Client: The surface in question lies on an SgcJ/EcaC family oxidoreductase from Streptomyces. What does the binder cover there?

Consultant: It covers a patch where a helix, a strand and some loops meet. Greasy side chains sit in the middle, glutamates line one side, and a glycine-proline turn forms an edge. The binder is a three-helix minibinder that uses its first and third helices. Every structure here is a computed model, and every verdict on binding is read from such models, not from an experiment.

Client: Here are the two starting chains.
Target sequence: MSQQHPERAVALDVSERDRLAVAELPKKVMTAWAEHDADAFARLFTEAGTMILPGVFLKGRDAVRSFLAEAFEGPYRGTRVVGSPIDMRFSTSVSGLLVTRGGILAPGETEPARERAVHATWVVVRPGTEWQLASYQNSPRHAA
Starting binder sequence: PASELLRALRRMYRRVRAPGERADARELEALIAFLERLAERLAARAGDDEDDNERSLINPYLQTFKQFLRSWEERRRRR

Co-folded model of the target and the binder:
């Protein structure tokens, strides 16, 4: 006889506070990027967190910081990023996935050009009191 | 070393983006070819985190330089 609690076992919900905190991560990313603050951006990741972009693989918070510090002096200078949540699911009370649609905005743009439009998956965890990125990965929204 | 390469990439980036200043197309093509060869060498050393980080650092510059060269060629043809 199956349990009368499959919905209870699957309904390992996080609090509304946790859902709001995860939903705030894209805003924190957008703010840190707009300020070109590589340290603030990197602190959103766990110490061992990874960031994956086309042609880019960064392992660890220090690698993320160094990459953005360099890119903000060059190709990312003057850009902003946007990301809108389109899916959010939690597998435990302290882990989940956030999916966003967005991309990089050149100066003056209000939405990303076709070649800079992406979908992104955010692997989020709460090892202490703060939700952080265990991994970020994006993929072009349009085929090459 | 890596720090000298990044400084050179940053200087070239500023030149290609500066109003009224022109990058030498041959110089840019040579730099692109150099960066592509470097990226291939770094990729061939699988499992080395330092090489992966260095390859990641140069990739945005490489893509930007390629896009600038294509855009410059297109504008010239449309004159």
I'll ask about one mutant at a time, each compared with the best design so far, the reference. Q67M is on the binder's third helix. Categorise it: affinity-enhancing, affinity-reducing, or affinity-neutral.

Consultant: Affinity-reducing, by prediction, so the starting design remains the reference. Gln67 has no steady partner on the target, while Met67 lies against the target's Glu115 and Arg116. The contacts alone don't explain the loss. One possibility is that a greasy side chain offers little to two charged neighbours.

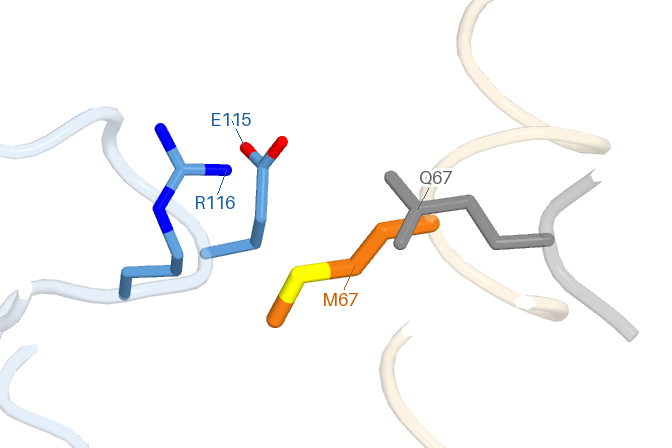
Q67M, with the old side chain in gray, the new one in orange and the target's Glu115 and Arg116 in blue. Each close-up shows one of several predicted models, with close polar atoms joined by dashes; the description keeps to bonds found in a majority of the models.

Client: Further back on the third helix, take Y61D. Is this replacement expected to increase the affinity of the binder for the target?

Consultant: No; a large decrease is expected, and the reference stands. Tyr61 hydrogen-bonds to the target's Glu70 and lies against Glu70, Gly74 and Pro75. With Asp61 the model no longer settles on a trustworthy binding arrangement, so there are no new contacts to read. The likely problem is charge: aspartate is negative, like Glu70, and it has no aromatic ring to cover the proline.

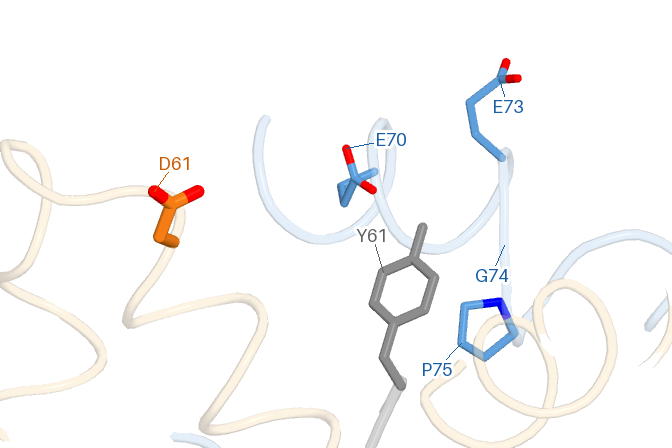
Y61D laid onto the earlier design's pose, with the target's Glu70, Glu73, Gly74 and Pro75.

Client: Then keep the position but drop the charge. Would Y61S tighten or loosen the grip on the target?

Consultant: Loosen it, and by a wide margin, according to the prediction. The reference is unchanged. Again the model finds no dependable arrangement. Serine is neutral, so repulsion can't be the whole story at this position. It is also small, and probably can't replace the broad contact that Tyr61 makes with the target's Glu70, Gly74 and Pro75.

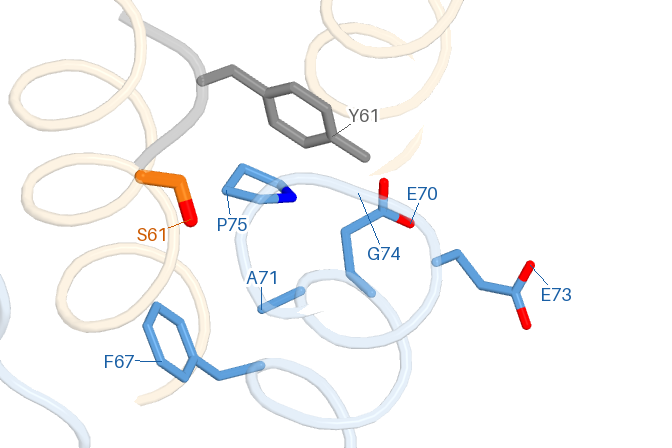
Y61S laid onto the earlier design's pose, with the target's Phe67, Glu70, Ala71, Glu73, Gly74 and Pro75.

Client: Near the start of that helix's contact face is Ser56. Categorise S56N: affinity-enhancing, affinity-reducing, or affinity-neutral.

Consultant: Affinity-enhancing, by prediction, and this mutant becomes the reference. Ser56 touches the target's Val56 and hydrogen-bonds to the backbone of Phe57. Asn56 keeps both contacts and also reaches the target's Leu58 and Phe67. Nearby, the binder's Asn53 now hydrogen-bonds to Ser66 of the target, though Leu6 and Tyr61 lose their contacts with Glu70. The longer amide probably helps by adding reach while staying polar.

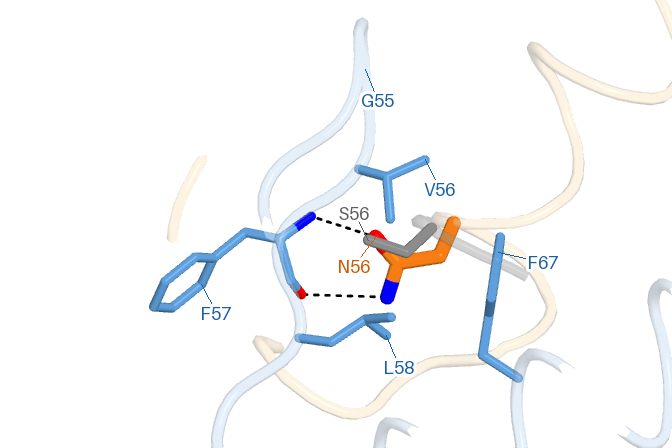
S56N beside the target's Gly55, Val56, Phe57, Leu58 and Phe67.

Client: With Asn56 in place, consider the binder's Asn53, one turn earlier. Is N53R expected to increase the affinity of the binder for the target?

Consultant: No; a decrease is expected, so the Asn56 design stays the reference. Asn53 hydrogen-bonds to the target's Ser66, at its backbone as well. Arg53 only grazes that serine. Elsewhere, Leu57 loses its contact with the target's Ala71, and Pro60 loses Val56. A long, charged side chain seems a poor substitute for a compact amide beside a small serine.

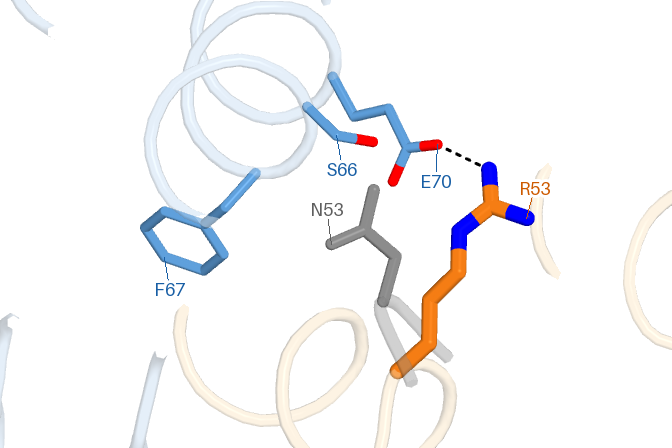
N53R near the target's Ser66, Phe67 and Glu70.

Client: Now a triple mutant: R14K on the first helix, with N59Y and Q67S on the third. Would it tighten or loosen the grip on the target?

Consultant: Neither, likely; the prediction is about level, and the reference is kept. Arg14 forms a salt bridge with the target's Glu73, which Lys14 does not hold steadily. Asn59 gives up a hydrogen bond to the backbone of Pro54, but Tyr59 lies against Pro54 and Gly55 instead. Ser67 has no steady partner, and Arg10 loses its contact with Glu73. The new aromatic contact may offset the lost polar ones, but the three replacements can't be separated.

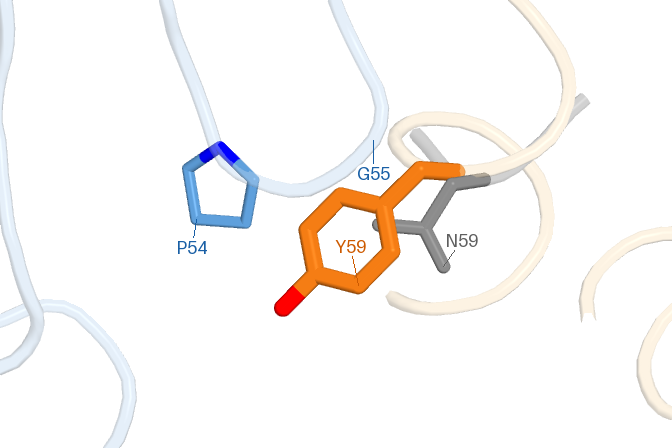
N59Y beside the target's Pro54 and Gly55.

Client: Another triple, all on the third helix: D51E, R55Y and Y61L. Categorise it: affinity-enhancing, affinity-reducing, or affinity-neutral.

Consultant: Strongly affinity-reducing, by prediction, and the reference does not move. The model gives no reliable arrangement for any of the three new side chains. In the reference, Asp51 grazes the target's Lys59 and Ala63, Arg55 grazes Gly55, and Tyr61 lies against Gly74 and Pro75. Leucine is greasy but lacks tyrosine's ring and hydroxyl, which may matter here. The blame can't be assigned from this mutant alone.

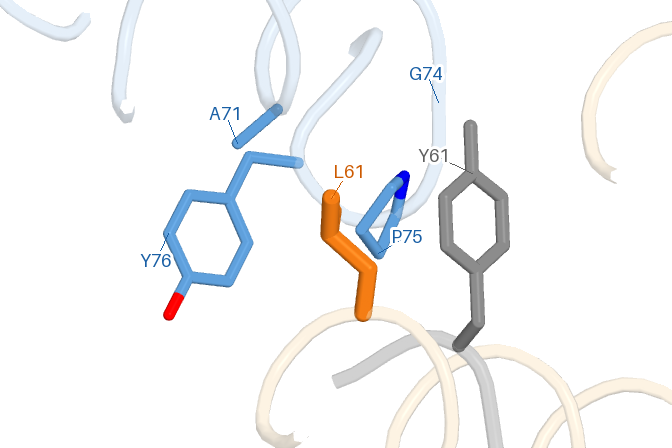
Y61L laid onto the earlier design's pose, with the target's Ala71, Gly74, Pro75 and Tyr76.

Client: Let's isolate one of those, then. Is R55Y by itself expected to increase the affinity of the binder for the target?

Consultant: No; a large decrease is expected, and the reference holds. Tyr55 actually gains contact, lying against the target's Gly55 where Arg55 only grazes it. The visible cost is elsewhere: Asn53 loses its hydrogen bonds to Ser66, and Leu57 loses Phe67. The bulky ring may disturb its neighbours, though these contacts don't fully account for so large a drop.

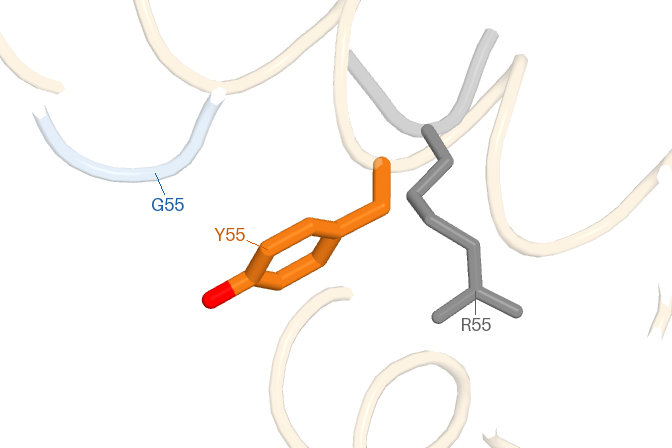
R55Y beside the target's Gly55.

Client: The third helix also carries a proline at position 60. Would P60M tighten or loosen the grip on the target?

Consultant: Neither, likely, so the reference stays as it is. Pro60 lies against the target's Val56, Phe67 and Pro75. Met60 keeps the last two and exchanges Val56 for Ala71. Asn53 loses its hydrogen bonds to Ser66, while Arg14 gains one to the backbone of Glu73. One greasy side chain replaces another on a greasy surface, which fits a level prediction.

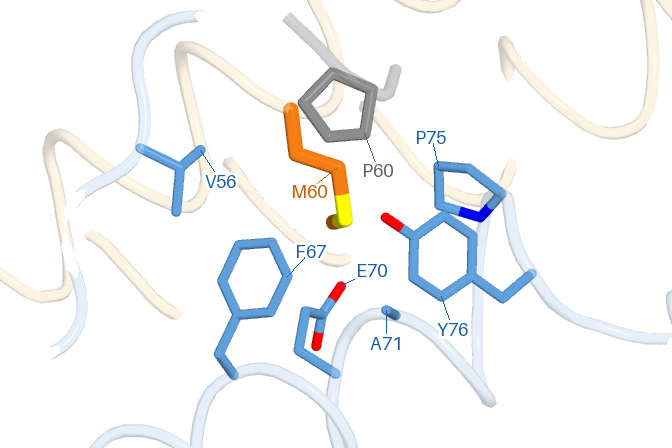
P60M among the target's Val56, Phe67, Glu70, Ala71, Pro75 and Tyr76.

Client: Next, R10N on the first helix together with L57A and T64I on the third. Categorise the mutant: affinity-enhancing, affinity-reducing, or affinity-neutral.

Consultant: Affinity-reducing, by prediction; the reference is retained. Arg10 has a salt bridge with the target's Glu70 and touches Glu73, whereas Asn10 only grazes Glu73 and Gly74. Leu57 lies against Phe67, Glu70 and Ala71, and Ala57 reaches nothing steadily. Ile64 does gain contact with Pro75. Losing a charge pair and a greasy anchor could each be costly, but this mutant doesn't say which matters more.

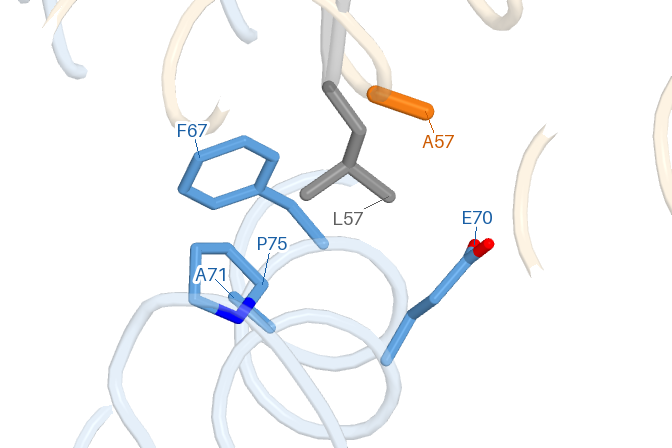
L57A near the target's Phe67, Glu70, Ala71 and Pro75.

Client: Another mixed set: L6V and R14H on the first helix, E50R at the start of the third. Is this mutant expected to increase the affinity of the binder for the target?

Consultant: Yes, an increase is expected, and all three replacements pass into the reference. Val6 lies against the target's Glu70, which Leu6 only grazes. Arg14 has a salt bridge with Glu73 but sits near the like-charged Arg77; His14 hydrogen-bonds to the backbone of Glu73 and rests on Arg77. Arg50 touches Phe57 and Lys59, where Glu50 has no steady partner, although it brings a positive charge close to that lysine. Less repulsion at Arg77 may contribute, but the credit can't be divided.

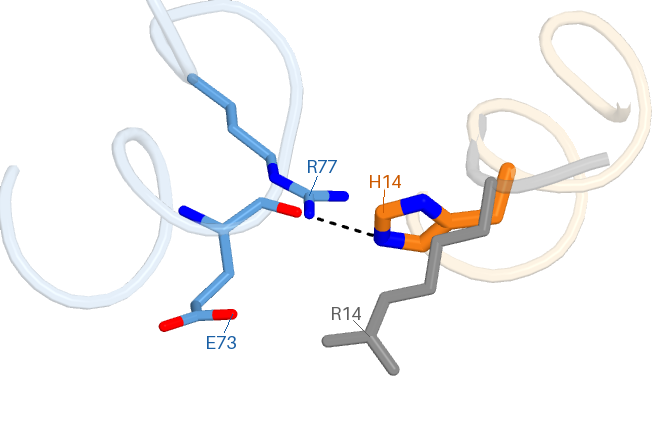
R14H beside the target's Glu73 and Arg77.

Client: From that reference, take H14R, P60L and Q67M together. Would they tighten or loosen the grip on the target?

Consultant: Neither, likely, and the reference keeps His14, Pro60 and Gln67. Arg14 regains the salt bridge with the target's Glu73, along with the nearby like charge of Arg77. Leu60 keeps Phe67, Pro75 and Tyr76, and swaps Val56 for Ala71. Met67 lies against Glu115 and Arg116, but the hydrogen bond from Gln67 to Arg116 is gone. Gains and losses may balance.

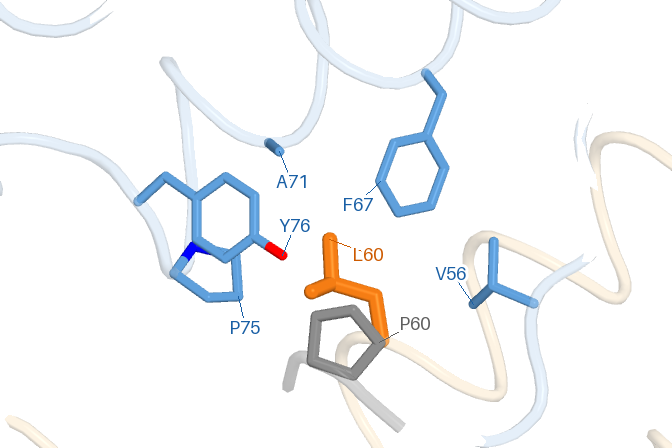
P60L among the target's Val56, Phe67, Ala71, Pro75 and Tyr76.

Client: Leu57 came up earlier in company. Categorise L57A alone: affinity-enhancing, affinity-reducing, or affinity-neutral.

Consultant: Affinity-reducing, by prediction, so Leu57 stays in the reference. It lies against the target's Phe67, Glu70 and Ala71, and Ala57 has no steady contact with any of them. Asn59 picks up contacts at Gly55, but Asn53 loses a hydrogen bond to Ser66. The simplest inference is that alanine is too small to fill leucine's place.

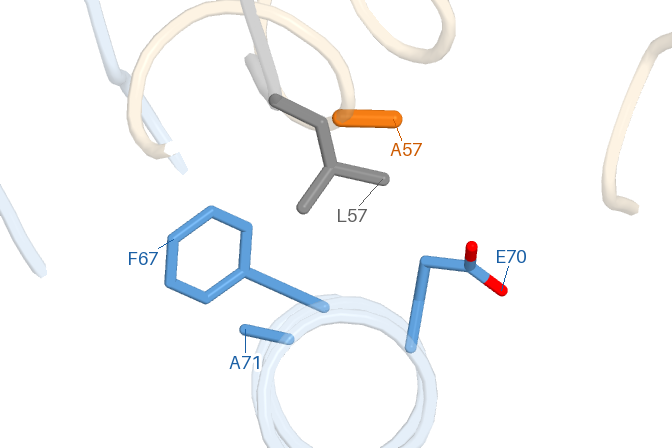
L57A, as a single replacement, near the target's Phe67, Glu70 and Ala71.

Client: Now H14N, R50A and P60L. Is this combination expected to increase the affinity of the binder for the target?

Consultant: No; no change is expected, and the reference is as before. Asn14 hydrogen-bonds to the target's Arg77 but gives up the backbone of Glu73. Ala50 only grazes Phe57, losing Arg50's contact with Lys59 and also its like charge there. Leu60 again trades Val56 for Ala71. Small gains and losses may cancel, though the replacements aren't tested apart.

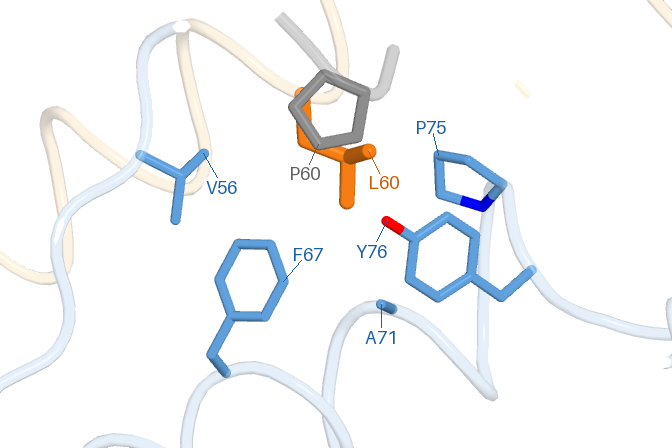
P60L, here accompanied by H14N and R50A, with the target's Val56, Phe67, Ala71, Pro75 and Tyr76.

Client: Three more on the third helix: D52Q, P60L and Q63N. Would they tighten or loosen the grip on the target?

Consultant: Tighten it, by prediction, and the reference now carries Gln52, Leu60 and Asn63. Gln52 lies against the target's Phe57, where Asp52 has no steady contact. Asn63 hydrogen-bonds to the backbone of Pro54, which Gln63 does not. Leu60 makes its usual exchange of Val56 for Ala71. P60L also appears in two level mutants, so the other two replacements may matter here, but neither is isolated.

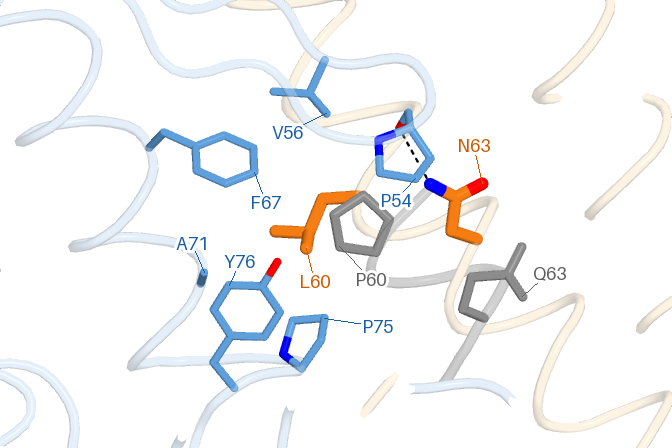
P60L and Q63N with the target's Pro54, Val56, Phe67, Ala71, Pro75 and Tyr76.

Client: What about places away from the interface? Categorise R41A on the second helix, R45K in the loop after it and F68R on the third helix, taken together: affinity-enhancing, affinity-reducing, or affinity-neutral.

Consultant: Affinity-reducing, by prediction, and the reference is not replaced. None of the three positions has a steady target contact before or after, so the contacts don't explain the result. An effect on the binder's own packing is possible, but nothing here shows it.

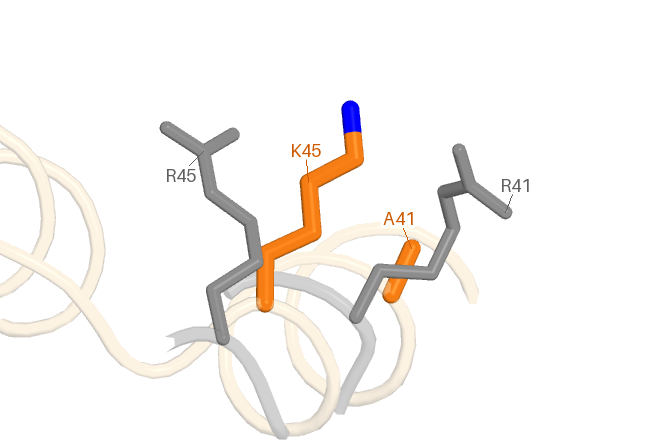
R41A and R45K, with no target residue close enough to be drawn.

Client: Back at the contact face, with L60F, N63L and Q67W. Is this mutant expected to increase the affinity of the binder for the target?

Consultant: No; no change is expected, and the reference remains. Phe60 touches the same target residues as Leu60: Phe67, Ala71, Pro75 and Tyr76. Leu63 lies against Pro54 but loses Asn63's hydrogen bond to its backbone. Trp67 rests on Glu115, which Gln67 only grazes, while Asn56 loses Phe67. More greasy contact may be paying for the lost polar one.

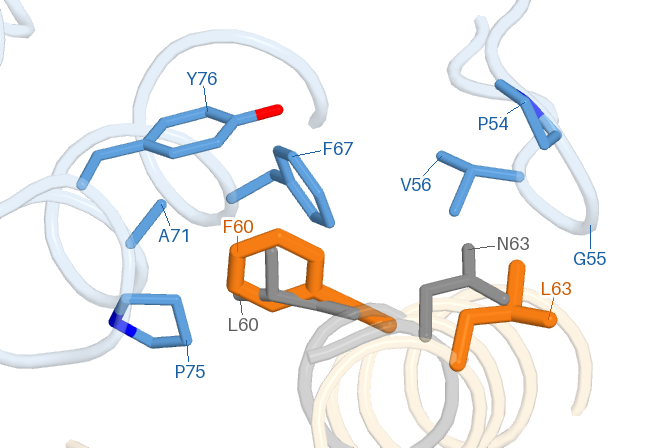
L60F and N63L among the target's Pro54, Gly55, Val56, Phe67, Ala71, Pro75 and Tyr76.

Client: Then L57M, L60V and Y61K, three neighbours in a row. Would they tighten or loosen the grip on the target?

Consultant: Loosen it, and greatly, by prediction; the reference is untouched. The model reaches no dependable arrangement. In the reference, Leu57 touches the target's Phe67 and Glu70, Leu60 covers Phe67, Ala71, Pro75 and Tyr76, and Tyr61 serves Glu70 and Pro75. Lysine's charge is opposite to Glu70's, yet it has no ring to lay on the proline. That may be part of the trouble, but the three aren't separated.

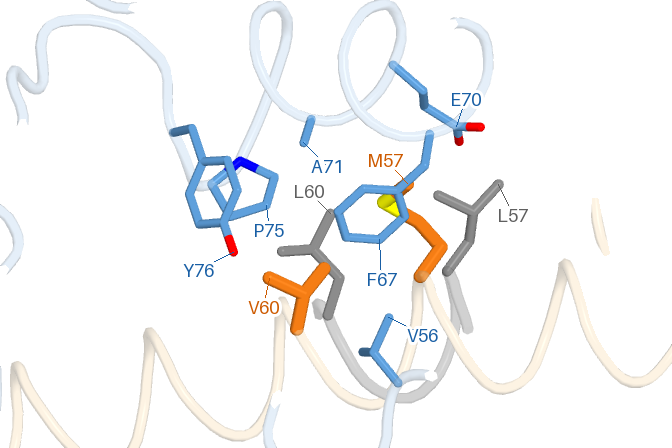
L60V and L57M with the target's Val56, Phe67, Glu70, Ala71, Pro75 and Tyr76.

Client: And H14N, L57M and L60Y? Categorise the mutant: affinity-enhancing, affinity-reducing, or affinity-neutral.

Consultant: Strongly affinity-reducing, by prediction, so the reference stands. Asn14 only grazes the target's Arg77 and loses the backbone of Glu73. Met57 keeps Leu57's contacts with Phe67 and Glu70. Tyr60 keeps those of Leu60 and adds a hydrogen bond to the backbone of Tyr76. Asn56 loses Phe67, and Tyr61 no longer lies against Glu70. These changes don't explain so large a drop.

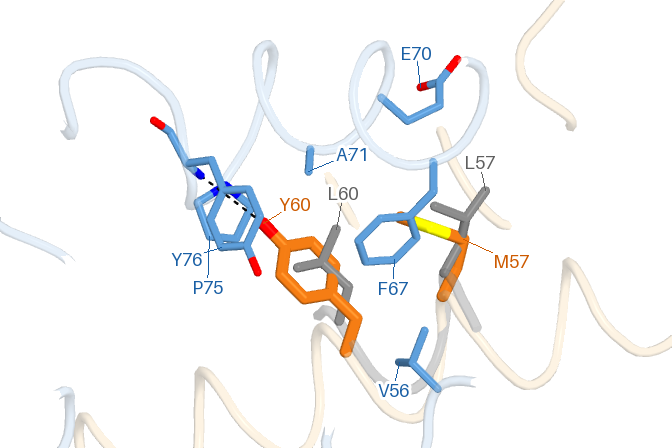
L60Y and L57M with the target's Val56, Phe67, Glu70, Ala71, Pro75 and Tyr76.

Client: Which design is the best overall, then?

Consultant: The reference that took in D52Q, P60L and Q63N. It also carries S56N, L6V, R14H and E50R, and it is predicted to bind far better than the starting design. Whether it binds in reality is unknown.
Final binder sequence: PASELVRALRRMYHRVRAPGERADARELEALIAFLERLAERLAARAGDDRDQNERNLINLYLNTFKQFLRSWEERRRRR

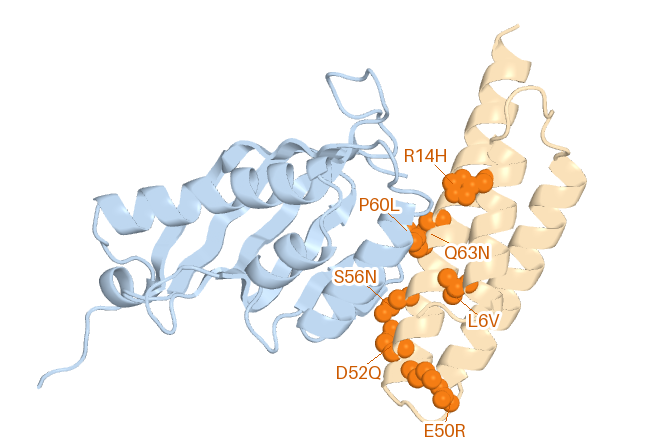
The whole final complex, with the target in pale blue, the binder in pale orange and the side chains that differ from the start as orange spheres.

Client: What does this target want from a binder?

Consultant: The predictions favor a third helix that does most of the work. Its clearest need is tyrosine at 61, against the target's Glu70 and Pro75: aspartate and serine each fail alone, and leucine and lysine fail in company. Leucine at 57 suits the greasy ground by Phe67. Alanine is too little there, and methionine appears only in poor combinations, so its own effect is open. Asparagine is favored at 56, where it reaches the backbone of Phe57, and at 53, near Ser66, where arginine does worse.

Position 60 is more forgiving. Proline, methionine, leucine and phenylalanine all appear in mutants that hold level or better, while valine and tyrosine appear only in mutants that fall far, with other changes alongside. Gln52 and Asn63 arrive in a favorable set, so they are promising but unproven singly.

On the first helix, Arg10 pairs with Glu70 and is worth keeping, though its loss is tested only in a group. Position 14, facing Glu73 and Arg77, takes several polar side chains, and histidine arrives with a gain that it shares with Val6 and Arg50.

As for what to avoid, the predictions speak against a negative charge at 61 beside Glu70, a shrunken side chain at 57, and tyrosine at 55, even though it adds contact. That last case carries a wider lesson: more contact at one position doesn't guarantee a better predicted interface. Nor are positions away from the target automatically free to change.